# Variants of an antibody Fv against a PilZ domain-containing protein

The target is a PilZ domain-containing protein from Betaproteobacteria.

Target sequence: MVNYNKDIPAKMMALQLKDPTLLYNCYMPFLEHGGLFVPTEDVFSLGEDILLAVEIADYPKRFLPTKVVWINPARTSAHRPKGVGLAFSEHESCLQAKTLIEGELGPKLRSDRVTFTL

Starting Fv, numbered sequentially along each chain: VH: QVQLQQSGPRLVRPSQTLSLTCAISGDSSEDDVYIWSWIRQSPSRGLEWLGRTYGEDYPENDYAVSVKSRITVNPDTSRNQFTLQLNSVTPEDTALYYCARIHWSESENGWFVFDYWGQGTLVTVSS VL: QSALTQPASVSGSPGQSITISCTGTSSDVGRYKNVNWYQQHPDKAPKVLLYEVSKRASGVSSRFSGSKSGNTASLTISGLQAEDQADYHCSSVRENFLIVFGGGTKLTVL

In silico complex, binder last:
């Protein structure tokens, strides 16, 4: 059910992406500035602002201003967990995170293997 | 229980660097996020958030636009403390300075609440 | 970064109710539930009273309540007591999770 409440909470979430397979499955390269899917049982609304604490590979943890742009409300297949898609912003930390993620993925960015989103 | 204990000089001359230290004691969890801030209170104005650090080895700090060109917040994990450096001070930087903490865990929503504050340090900037 | 707007002072008599307003914009108070209230007695650090508009911090009396409408949050103190005489500060989250405070309100209990 879509939440029409205009009082959007600003929240923090954490995501650990040291596993290269998990990094691949969570990355959303099709968004304008990139993004990450976060598996979670928590309930969200589109447009919520999230400060994402993310560990990418062996790089230091980063704090990314993001926004909920997609919701998977229930596991829809064996490989599609419940969770939310978070769009990166134009903030410098997001630009740096995008660069680091894409560097880690390398040729996998062009793979047609399914992810948690597409 | 957490305590934030401040130290630093109370008088700073114009054009010098204001430096304050906040020592942290008490419970912490390596799984939790702690965000360490400096906040000041001028006699004629209310509270003004200055900036924060997410801890040592994190690449990003956030600073208020009003001080961004002059401020540095430095964590020092080995001494369990963090510092404020504010360069090129003027009398307008005279204020009561506080350090404060935001605590977040994966089991909680982020509240963006300053749950512990230092005792405050009144810094006077004058000739 | 402009401060949130609070009245400079309010006053009331013991037993009365008073309300302190905190007005921001559609980019802070009007957008986020992360509106907090802090009480500050003379010569002491602020301490949190309310968070997320209306939730009371541990140990805070039910005499303190909060609400929000549009771009304005309100702190209501019912049954005023002498110890309520203090400064009251609101805060909100802004873009990129920056923090903004109000200018502060001095409450006098007459």
């Amino acid at each position: 059910m879509v939440n029409y409440n205009k009082d959007i909470p600003a929240k923090m979430m954490a995501l650990q992406l040291k596993d290269p397979t998990l990094l691949y499955n969570c990355y959303m390269p099709f968004l304008e500035h990139g993004g990450l899917f976060v598996p979670t049982e928590d309930v969200f609304s589109l447009g919520e602002d999230i400060l994402l604490a993310v560990e990418i590979a062996d790089y230091p943890k980063r704090f990314l201003p993001t926004k909920v742009v997609w919701i998977n409300p229930a596991r829809t297949s064996a490989h599609r967990p419940k969770g939310v898609g978070l769009a990166f912003s134009e903030h410098e930390s997001c630009l740096q995170a995008k660069t680091l993620i894409e560097g880690e993925l390398g040729p996998k960015l062009r793979s047609d293997r399914v992810t948690f989103t597409l | 229980q957490v305590q934030l204990q401040q130290s630093g000089p109370r008088l700073v001359r114009p054009s010098q660097t204001l430096s304050l230290t906040c020592a942290i004691s008490g419970d912490s969890s390596e799984d939790d996020v702690y965000i360490w801030s400096w906040i000041r209170q001028s006699p004629s104005r209310g509270l003004e958030w200055l900036g924060r650090t997410y801890g040592e080895d994190y690449p990003e700090n956030d600073y208020a636009v009003s001080v961004k060109s002059r401020i540095t917040v430095n964590p020092d994990t080995s001494r369990n403390q963090f510092t404020l450096q504010l360069n090129s001070v003027t009398p307008e930087d005279t204020a009561l300075y506080y350090c404060a903490r935001i605590h977040w865990s994966e089991s909680e929503n982020g509240w963006f609440v300053f749950d512990y504050w230092g005792q405050g340090t009144l810094v006077t900037v004058s000739s | 970064q402009s401060a949130l707007t609070q009245p400079a002072s309010v006053s009331g008599s013991p037993g009365q109710s008073i309300t302190i307003s905190c007005t921001g914009t559609s980019s802070d108070v009007g957008r986020y539930k992360n509106v907090n209230w802090y009480q500050q007695h003379p010569d002491k650090a602020p301490k949190v009273l309310l968070y997320e508009v209306s939730k009371r911090a541990s140990g805070v009396s039910s005499r303190f309540s909060g609400s929000k409408s549009g771009n304005t949050a309100s702190l209501t103190i019912s049954g005023l007591q002498a110890e309520d005489q203090a400064d009251y500060h609101c805060s909100s989250v802004r873009e990129n999770f920056l923090i903004v405070f109000g200018g502060g309100t001095k409450l006098t209990v007459l």

All structures and outcomes described here are computed rather than measured.

1. The light-chain swap L:R31Q is predicted to reduce affinity relative to the starting design. It replaces a positive charge in CDR-L1 with a shorter, neutral amide. Neither Fv can be placed reliably on the target, so contacts cannot explain the difference. The starting design remains the current lead.

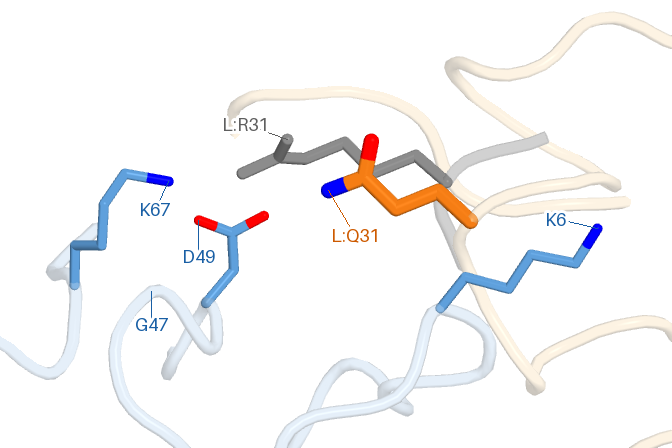
L:R31Q, with the old side chain in gray, the new one in orange, and target residues K6, G47, D49 and K67 in blue. Throughout, dashed lines are the polar contacts of just the one model drawn; the description keeps to bonds found in a majority of the models.

2. Built from the current lead, the L:R31W variant is modelled as the weaker binder. A bulky aromatic ring now replaces the same arginine, but the binding mode stays uncertain and offers no structural explanation. The swap is dropped.

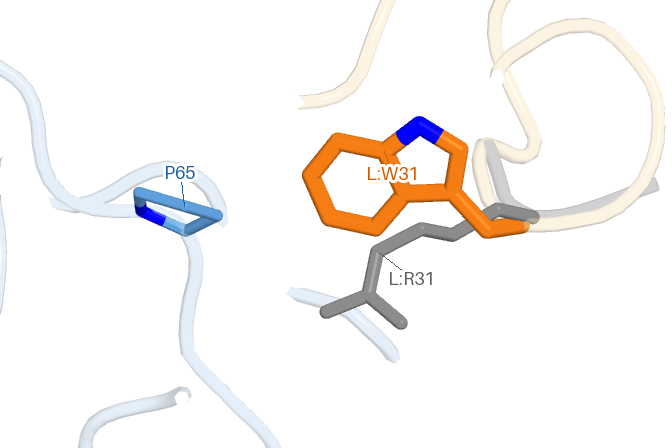
L:R31W and target P65, with the old binder superimposed on the new pose.

3. With the heavy-chain swap H:E60Q joined by L:K33R and L:N96Y, predicted binding is far better than that of the current lead. The Fv now takes up a well-defined position on the target, whose residues are written without a prefix. In CDR-H2, H:Q60 lies against F63 and hydrogen-bonds to its backbone. L:R33 in CDR-L1 forms a backbone-to-backbone hydrogen bond with I8, and L:Y96 in CDR-L3 rests on P65 and H91. Glutamine can donate a hydrogen bond where glutamate cannot, and tyrosine offers a broader packing surface than asparagine. Either could help, but no swap can be credited alone. All three are carried forward.

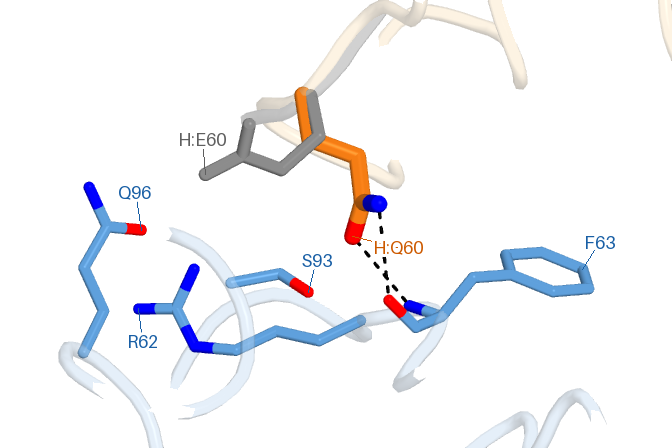
H:E60Q with target residues R62, F63, S93 and Q96.

4. The L:R33L swap is expected to leave the Fv about as able to bind the target as before. The bond to I8 survives, since it runs between backbones, and leucine adds a nonpolar contact with P9. The arginine's charge therefore seems dispensable in this setting. With no clear gain, the lead keeps L:R33.

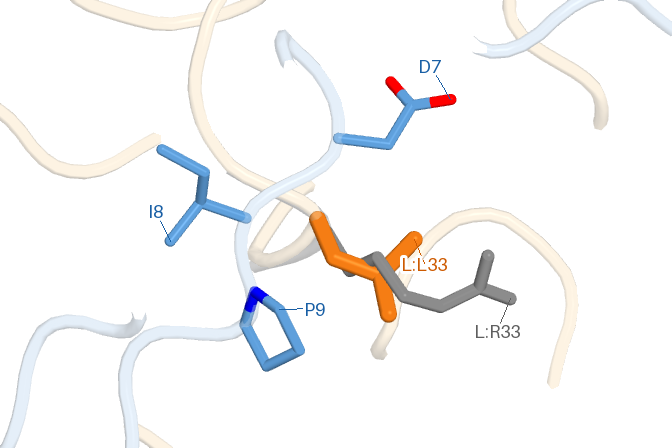
L:R33L with target residues D7, I8 and P9.

5. In the model, H:Y58D appears to improve binding. The CDR-H2 tyrosine lies along K61, R62 and F63, whereas the aspartate touches P60 and forms a salt bridge with R62. Elsewhere, H:D62 gains a hydrogen bond to target H91. A small acidic residue plausibly suits this basic loop better than a large ring, though size and charge are not separated here. This variant becomes the current lead.

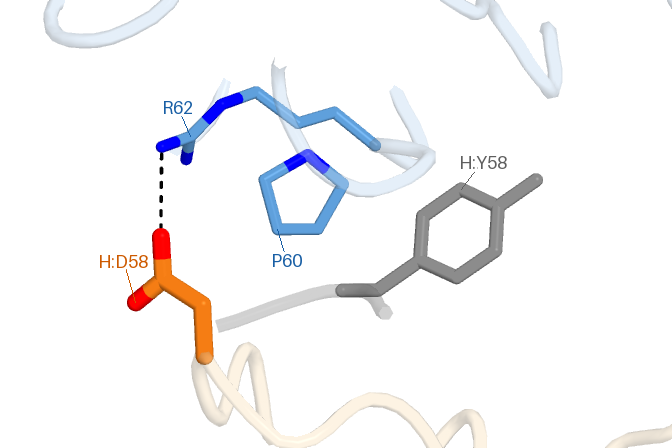
H:Y58D with target P60 and R62, the old binder overlaid on the new pose.

6. Bearing H:I102V, L:R33L and L:F97T, the Fv is predicted to bind far less strongly, and it no longer has a reliable placement. In the lead, H:I102 in CDR-H3 makes no persistent target contact, and L:R33 now has a salt bridge with D7. L:F97 in CDR-L3 sits among target A10, D49, I50, L51 and P65, a largely nonpolar patch that a small, polar threonine would fill poorly. That swap is the likeliest cause, although the others may contribute. None is kept.

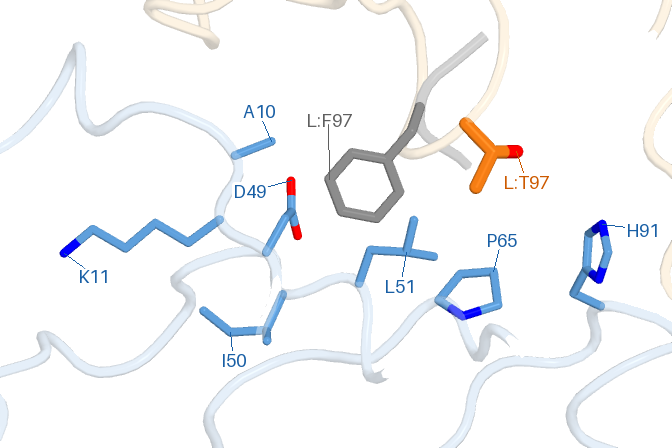
L:F97T with target residues including A10, D49, I50, L51 and P65.

7. The prediction classes H:Q60H as affinity-reducing. Histidine hydrogen-bonds to R62 and Q96 and stays against S93, but gives up the glutamine's packing and backbone hydrogen bond with F63. H:D58 also loses touch with P60. The new bonds apparently do not make up for a hold on the target strand, which a flexible amide may reach more easily than a ring. H:Q60 stays.

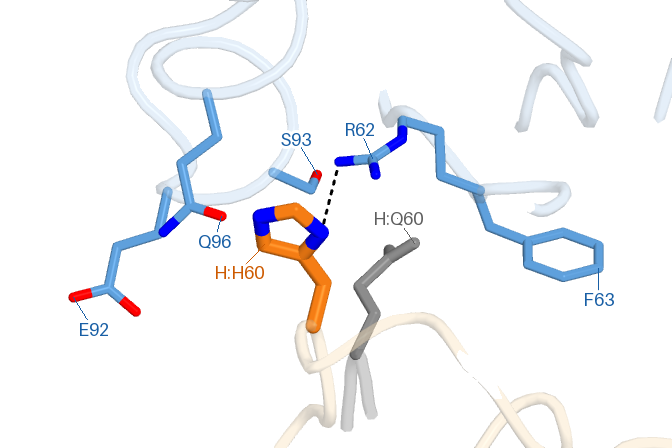
H:Q60H with target residues R62, F63, E92, S93 and Q96.

8. The variant combining H:Q60D, L:R33M and L:F97Y is computed to be a much weaker binder than the current lead. The Fv shifts on the target. H:D60 keeps S93 but loses F63, L:M33 retains only P9, and L:Y97 leaves the nonpolar patch for target H91. H:D58 also parts from P60 and R62, and L:Y96 from H91. Aspartate may be too short for the glutamine's role, and the tyrosine hydroxyl may be hard to bury, but their effects cannot be disentangled. The lead is unchanged.

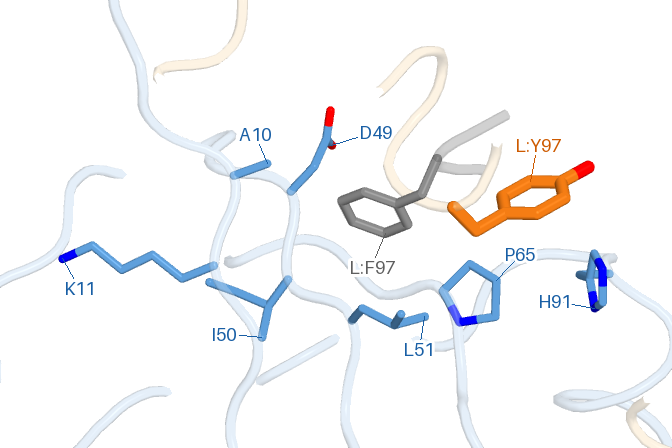
L:F97Y with target residues including A10, L51, P65 and H91.

9. After H:Q60E, L:R33K and L:Y96N, which restore the starting residues at these positions, modelled binding is far worse than that of the current lead. H:E60 loses F63 and, despite a hydrogen bond to Q96, sits close to the like charge of E92. L:K33 keeps the backbone bond to I8 but lacks the salt bridge with D7. L:N96 touches target H91 without reaching P65, and H:D58 loses P60. Charge repulsion and reduced packing probably both count, and the swaps are rejected.

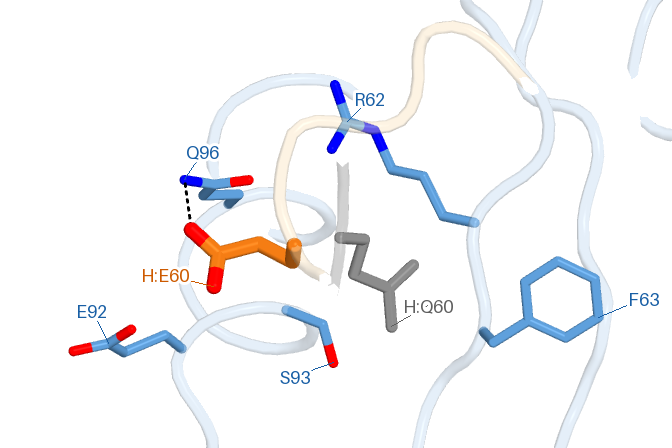
H:Q60E with target residues R62, F63, E92, S93 and Q96.

10. H:F112I is predicted to leave the Fv's ability to bind about the same. In CDR-H3, the phenylalanine touches target M12 and L51, while isoleucine reaches only M12. New contacts elsewhere may compensate: H:I35 meets F63, H:E56 meets P60, and H:N109 hydrogen-bonds to D42. A smaller hydrophobic residue seems tolerable here, but the lead retains H:F112.

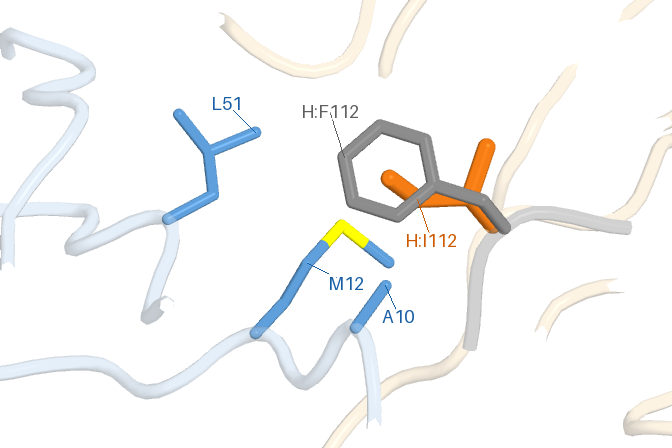
H:F112I with target residues A10, M12 and L51.

11. Together, H:Y54F, L:R31N and L:Y32W appear to impair modelled binding. In CDR-H2, H:F54 keeps the contact with F63 and adds target L51. L:R31 has a backbone bond to I8 and a salt bridge with D49, albeit near the positive K67, whereas asparagine merely grazes K6. L:W32 lies against A10 and D49 but lacks the tyrosine's hydrogen bond to D49. Some packing is gained elsewhere, yet L:R33 loses its bond to I8 and framework residue L:K68 its salt bridge with D7. The added packing seems not to repay this broad loss of polar contacts, and all three swaps are set aside.

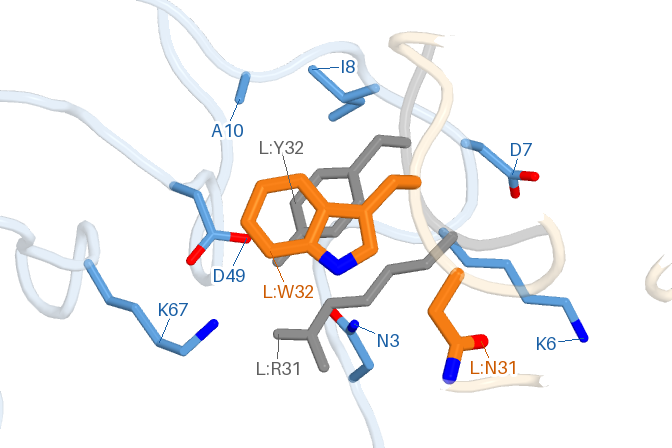
L:R31N and L:Y32W with target residues including K6, D7, I8, A10, D49 and K67.

12. Carrying L:F97I, the Fv is expected to bind much less strongly. Phenylalanine spans target A10, D49, I50, L51 and P65, and with isoleucine no dependable binding mode remains. Because this swap is made alone, it suggests that hydrophobicity is not enough and that the patch needs a broad, flat, nonpolar ring. The variants containing threonine and tyrosine fit that reading. L:F97 is retained.

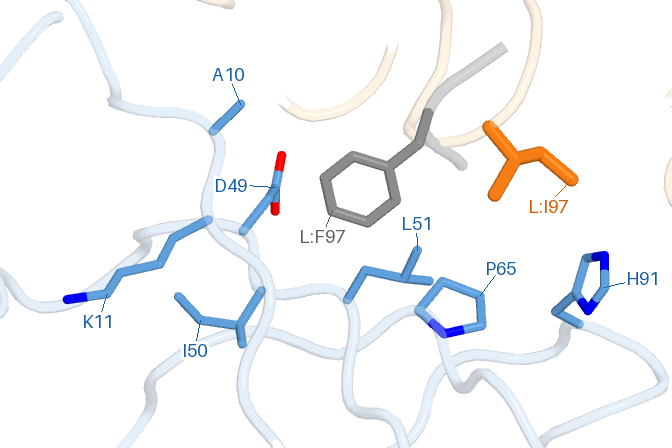
L:F97I with target residues including A10, D49, I50, L51 and P65.

13. H:Y54L falls among the swaps predicted to reduce affinity. Tyrosine rests on F63, while leucine touches K61 and R62 as well. H:W104 gains a hydrogen bond to the M12 backbone and H:F112 meets K11, but the salt bridge between H:D58 and R62 is lost. The branched side chain may fit F63 less well than a ring, or may unsettle the neighbouring contacts. The lead keeps H:Y54.

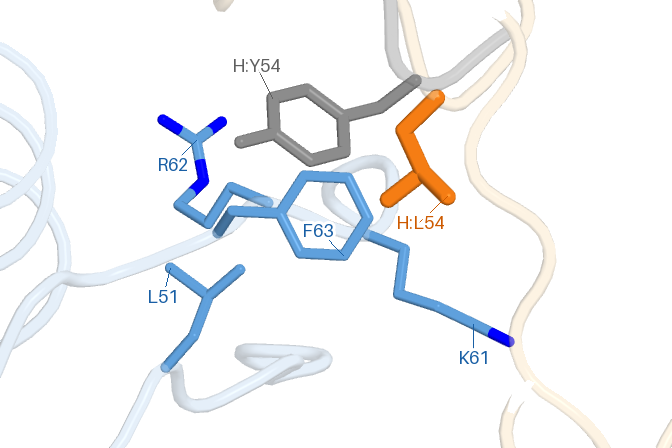
H:Y54L with target residues L51, K61, R62 and F63.

14. Compared with the current lead, the H:V33I variant is modelled as the stronger binder. Both CDR-H1 side chains touch F63, and with isoleucine H:W104 in CDR-H3 gains a hydrogen bond to the M12 backbone. That bond also appears with H:Y54L, so it does not guarantee a gain. The extra carbon may simply fill the space beside F63 more snugly. The swap is carried forward.

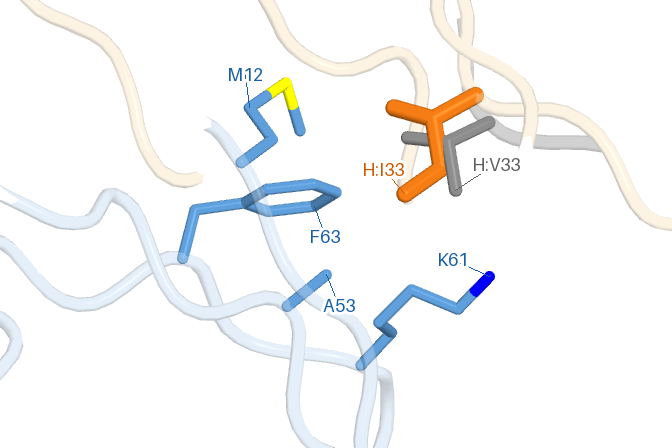
H:V33I with target residues M12, A53, K61 and F63.

15. With H:N109M, H:F112I and L:R33M, computed binding is worse than that of the current lead. In CDR-H3, H:N109 only brushes M12, while methionine reaches K11, M13, D42 and F44. H:I112 trades target A10 and L51 for M12, and H:E106 and H:G110 gain hydrogen bonds. Against this, L:M33 keeps the bond to I8 but forfeits the salt bridge and hydrogen bond with D7. H:W104 loses its bond to M12 and its contact with M13, and H:Y54 parts from target L51. These losses may outweigh the gains, though no single swap can be blamed. None is adopted.

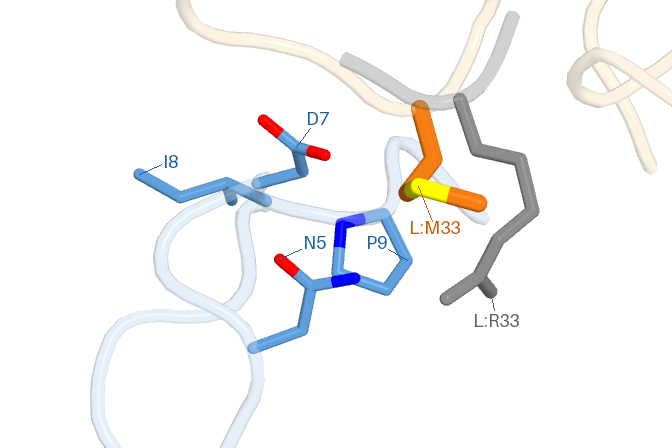
L:R33M with target residues N5, D7, I8 and P9.

16. H:D58P is expected to leave the Fv better able to bind the target. The aspartate's contact with P60 and salt bridge with R62 give way to a hydrogen bond between the proline backbone and R62. H:E56 gains a bond to the K61 backbone, while H:Q60 loses S93. Proline may hold CDR-H2 in a shape that suits this target loop. Since both aspartate and proline advance on tyrosine, compactness and loop geometry may matter more here than charge. This variant becomes the current lead.

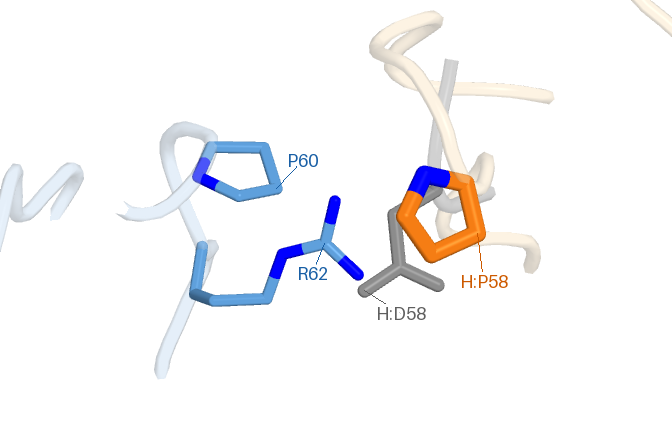
H:D58P with target residues P60 and R62.

17. L:Y32L appears to have little effect on predicted binding. The CDR-L1 tyrosine lies against A10 and D49 and hydrogen-bonds to D49, whereas leucine makes no lasting contact. L:R31 also loses its bond to I8 and its salt bridge with D49. However, it escapes the like charge of K67, and L:R33 takes over the pairing with D49, which may balance the losses. The lead keeps L:Y32.

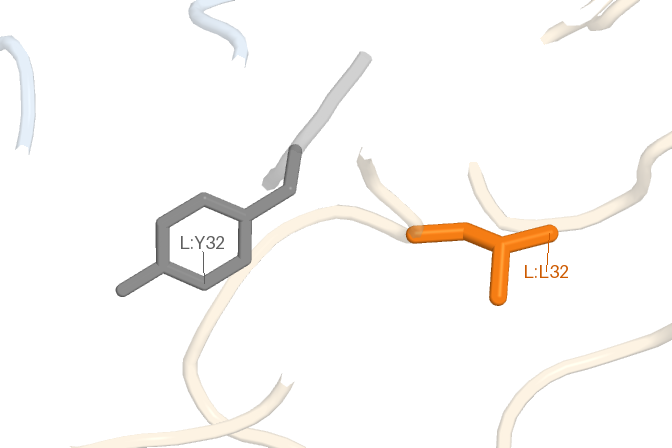
L:Y32L, with the old binder superimposed on the new pose and no target residue near enough to be drawn.

The best design overall is variant 16, which carries H:V33I, H:Y58P, H:E60Q, L:K33R and L:N96Y. Its interface is modelled with confidence, and it is predicted to bind far better than the starting Fv.

Final sequence: VH: QVQLQQSGPRLVRPSQTLSLTCAISGDSSEDDIYIWSWIRQSPSRGLEWLGRTYGEDPPQNDYAVSVKSRITVNPDTSRNQFTLQLNSVTPEDTALYYCARIHWSESENGWFVFDYWGQGTLVTVSS VL: QSALTQPASVSGSPGQSITISCTGTSSDVGRYRNVNWYQQHPDKAPKVLLYEVSKRASGVSSRFSGSKSGNTASLTISGLQAEDQADYHCSSVREYFLIVFGGGTKLTVL

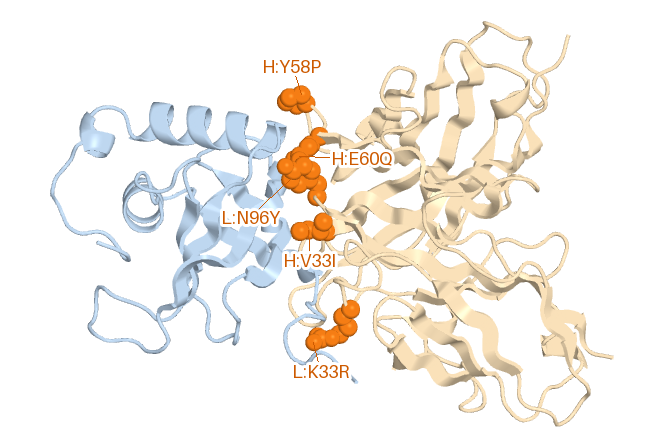
The final complex, with the target in pale blue, the Fv in pale orange and the side chains that differ from the start as orange spheres.

Against this target, the predictions favor nonpolar packing on the strands, bordered by hydrogen bonds to the target backbone. The clearest preference is for phenylalanine at L:97, against the patch around target A10, I50, L51 and P65, with L:Y96 alongside on P65 and H91. Around target F63, they favor isoleucine at H:33, tyrosine at H:54 and a neutral glutamine at H:60 that bonds to the backbone. Beside R62, proline at H:58 ranks above aspartate, and aspartate above tyrosine.

The favored interface also places H:W104 along target M12 to A14. CDR-L1 bonds to the backbone of D7, I8 and A10, while the basic L:R31 and L:K68 pair with the acidic D49 and D7. Leucine at L:32 or L:33 and isoleucine at H:112 are each tolerated as single swaps.

The predictions argue against isoleucine at L:97, leucine at H:54 and histidine at H:60. Acidic residues at H:60, threonine or tyrosine at L:97 and methionine at L:33 are also suspect, though they were seen only alongside other swaps. More generally, added contacts tend not to raise predicted affinity when established polar interactions are lost without a suitable replacement.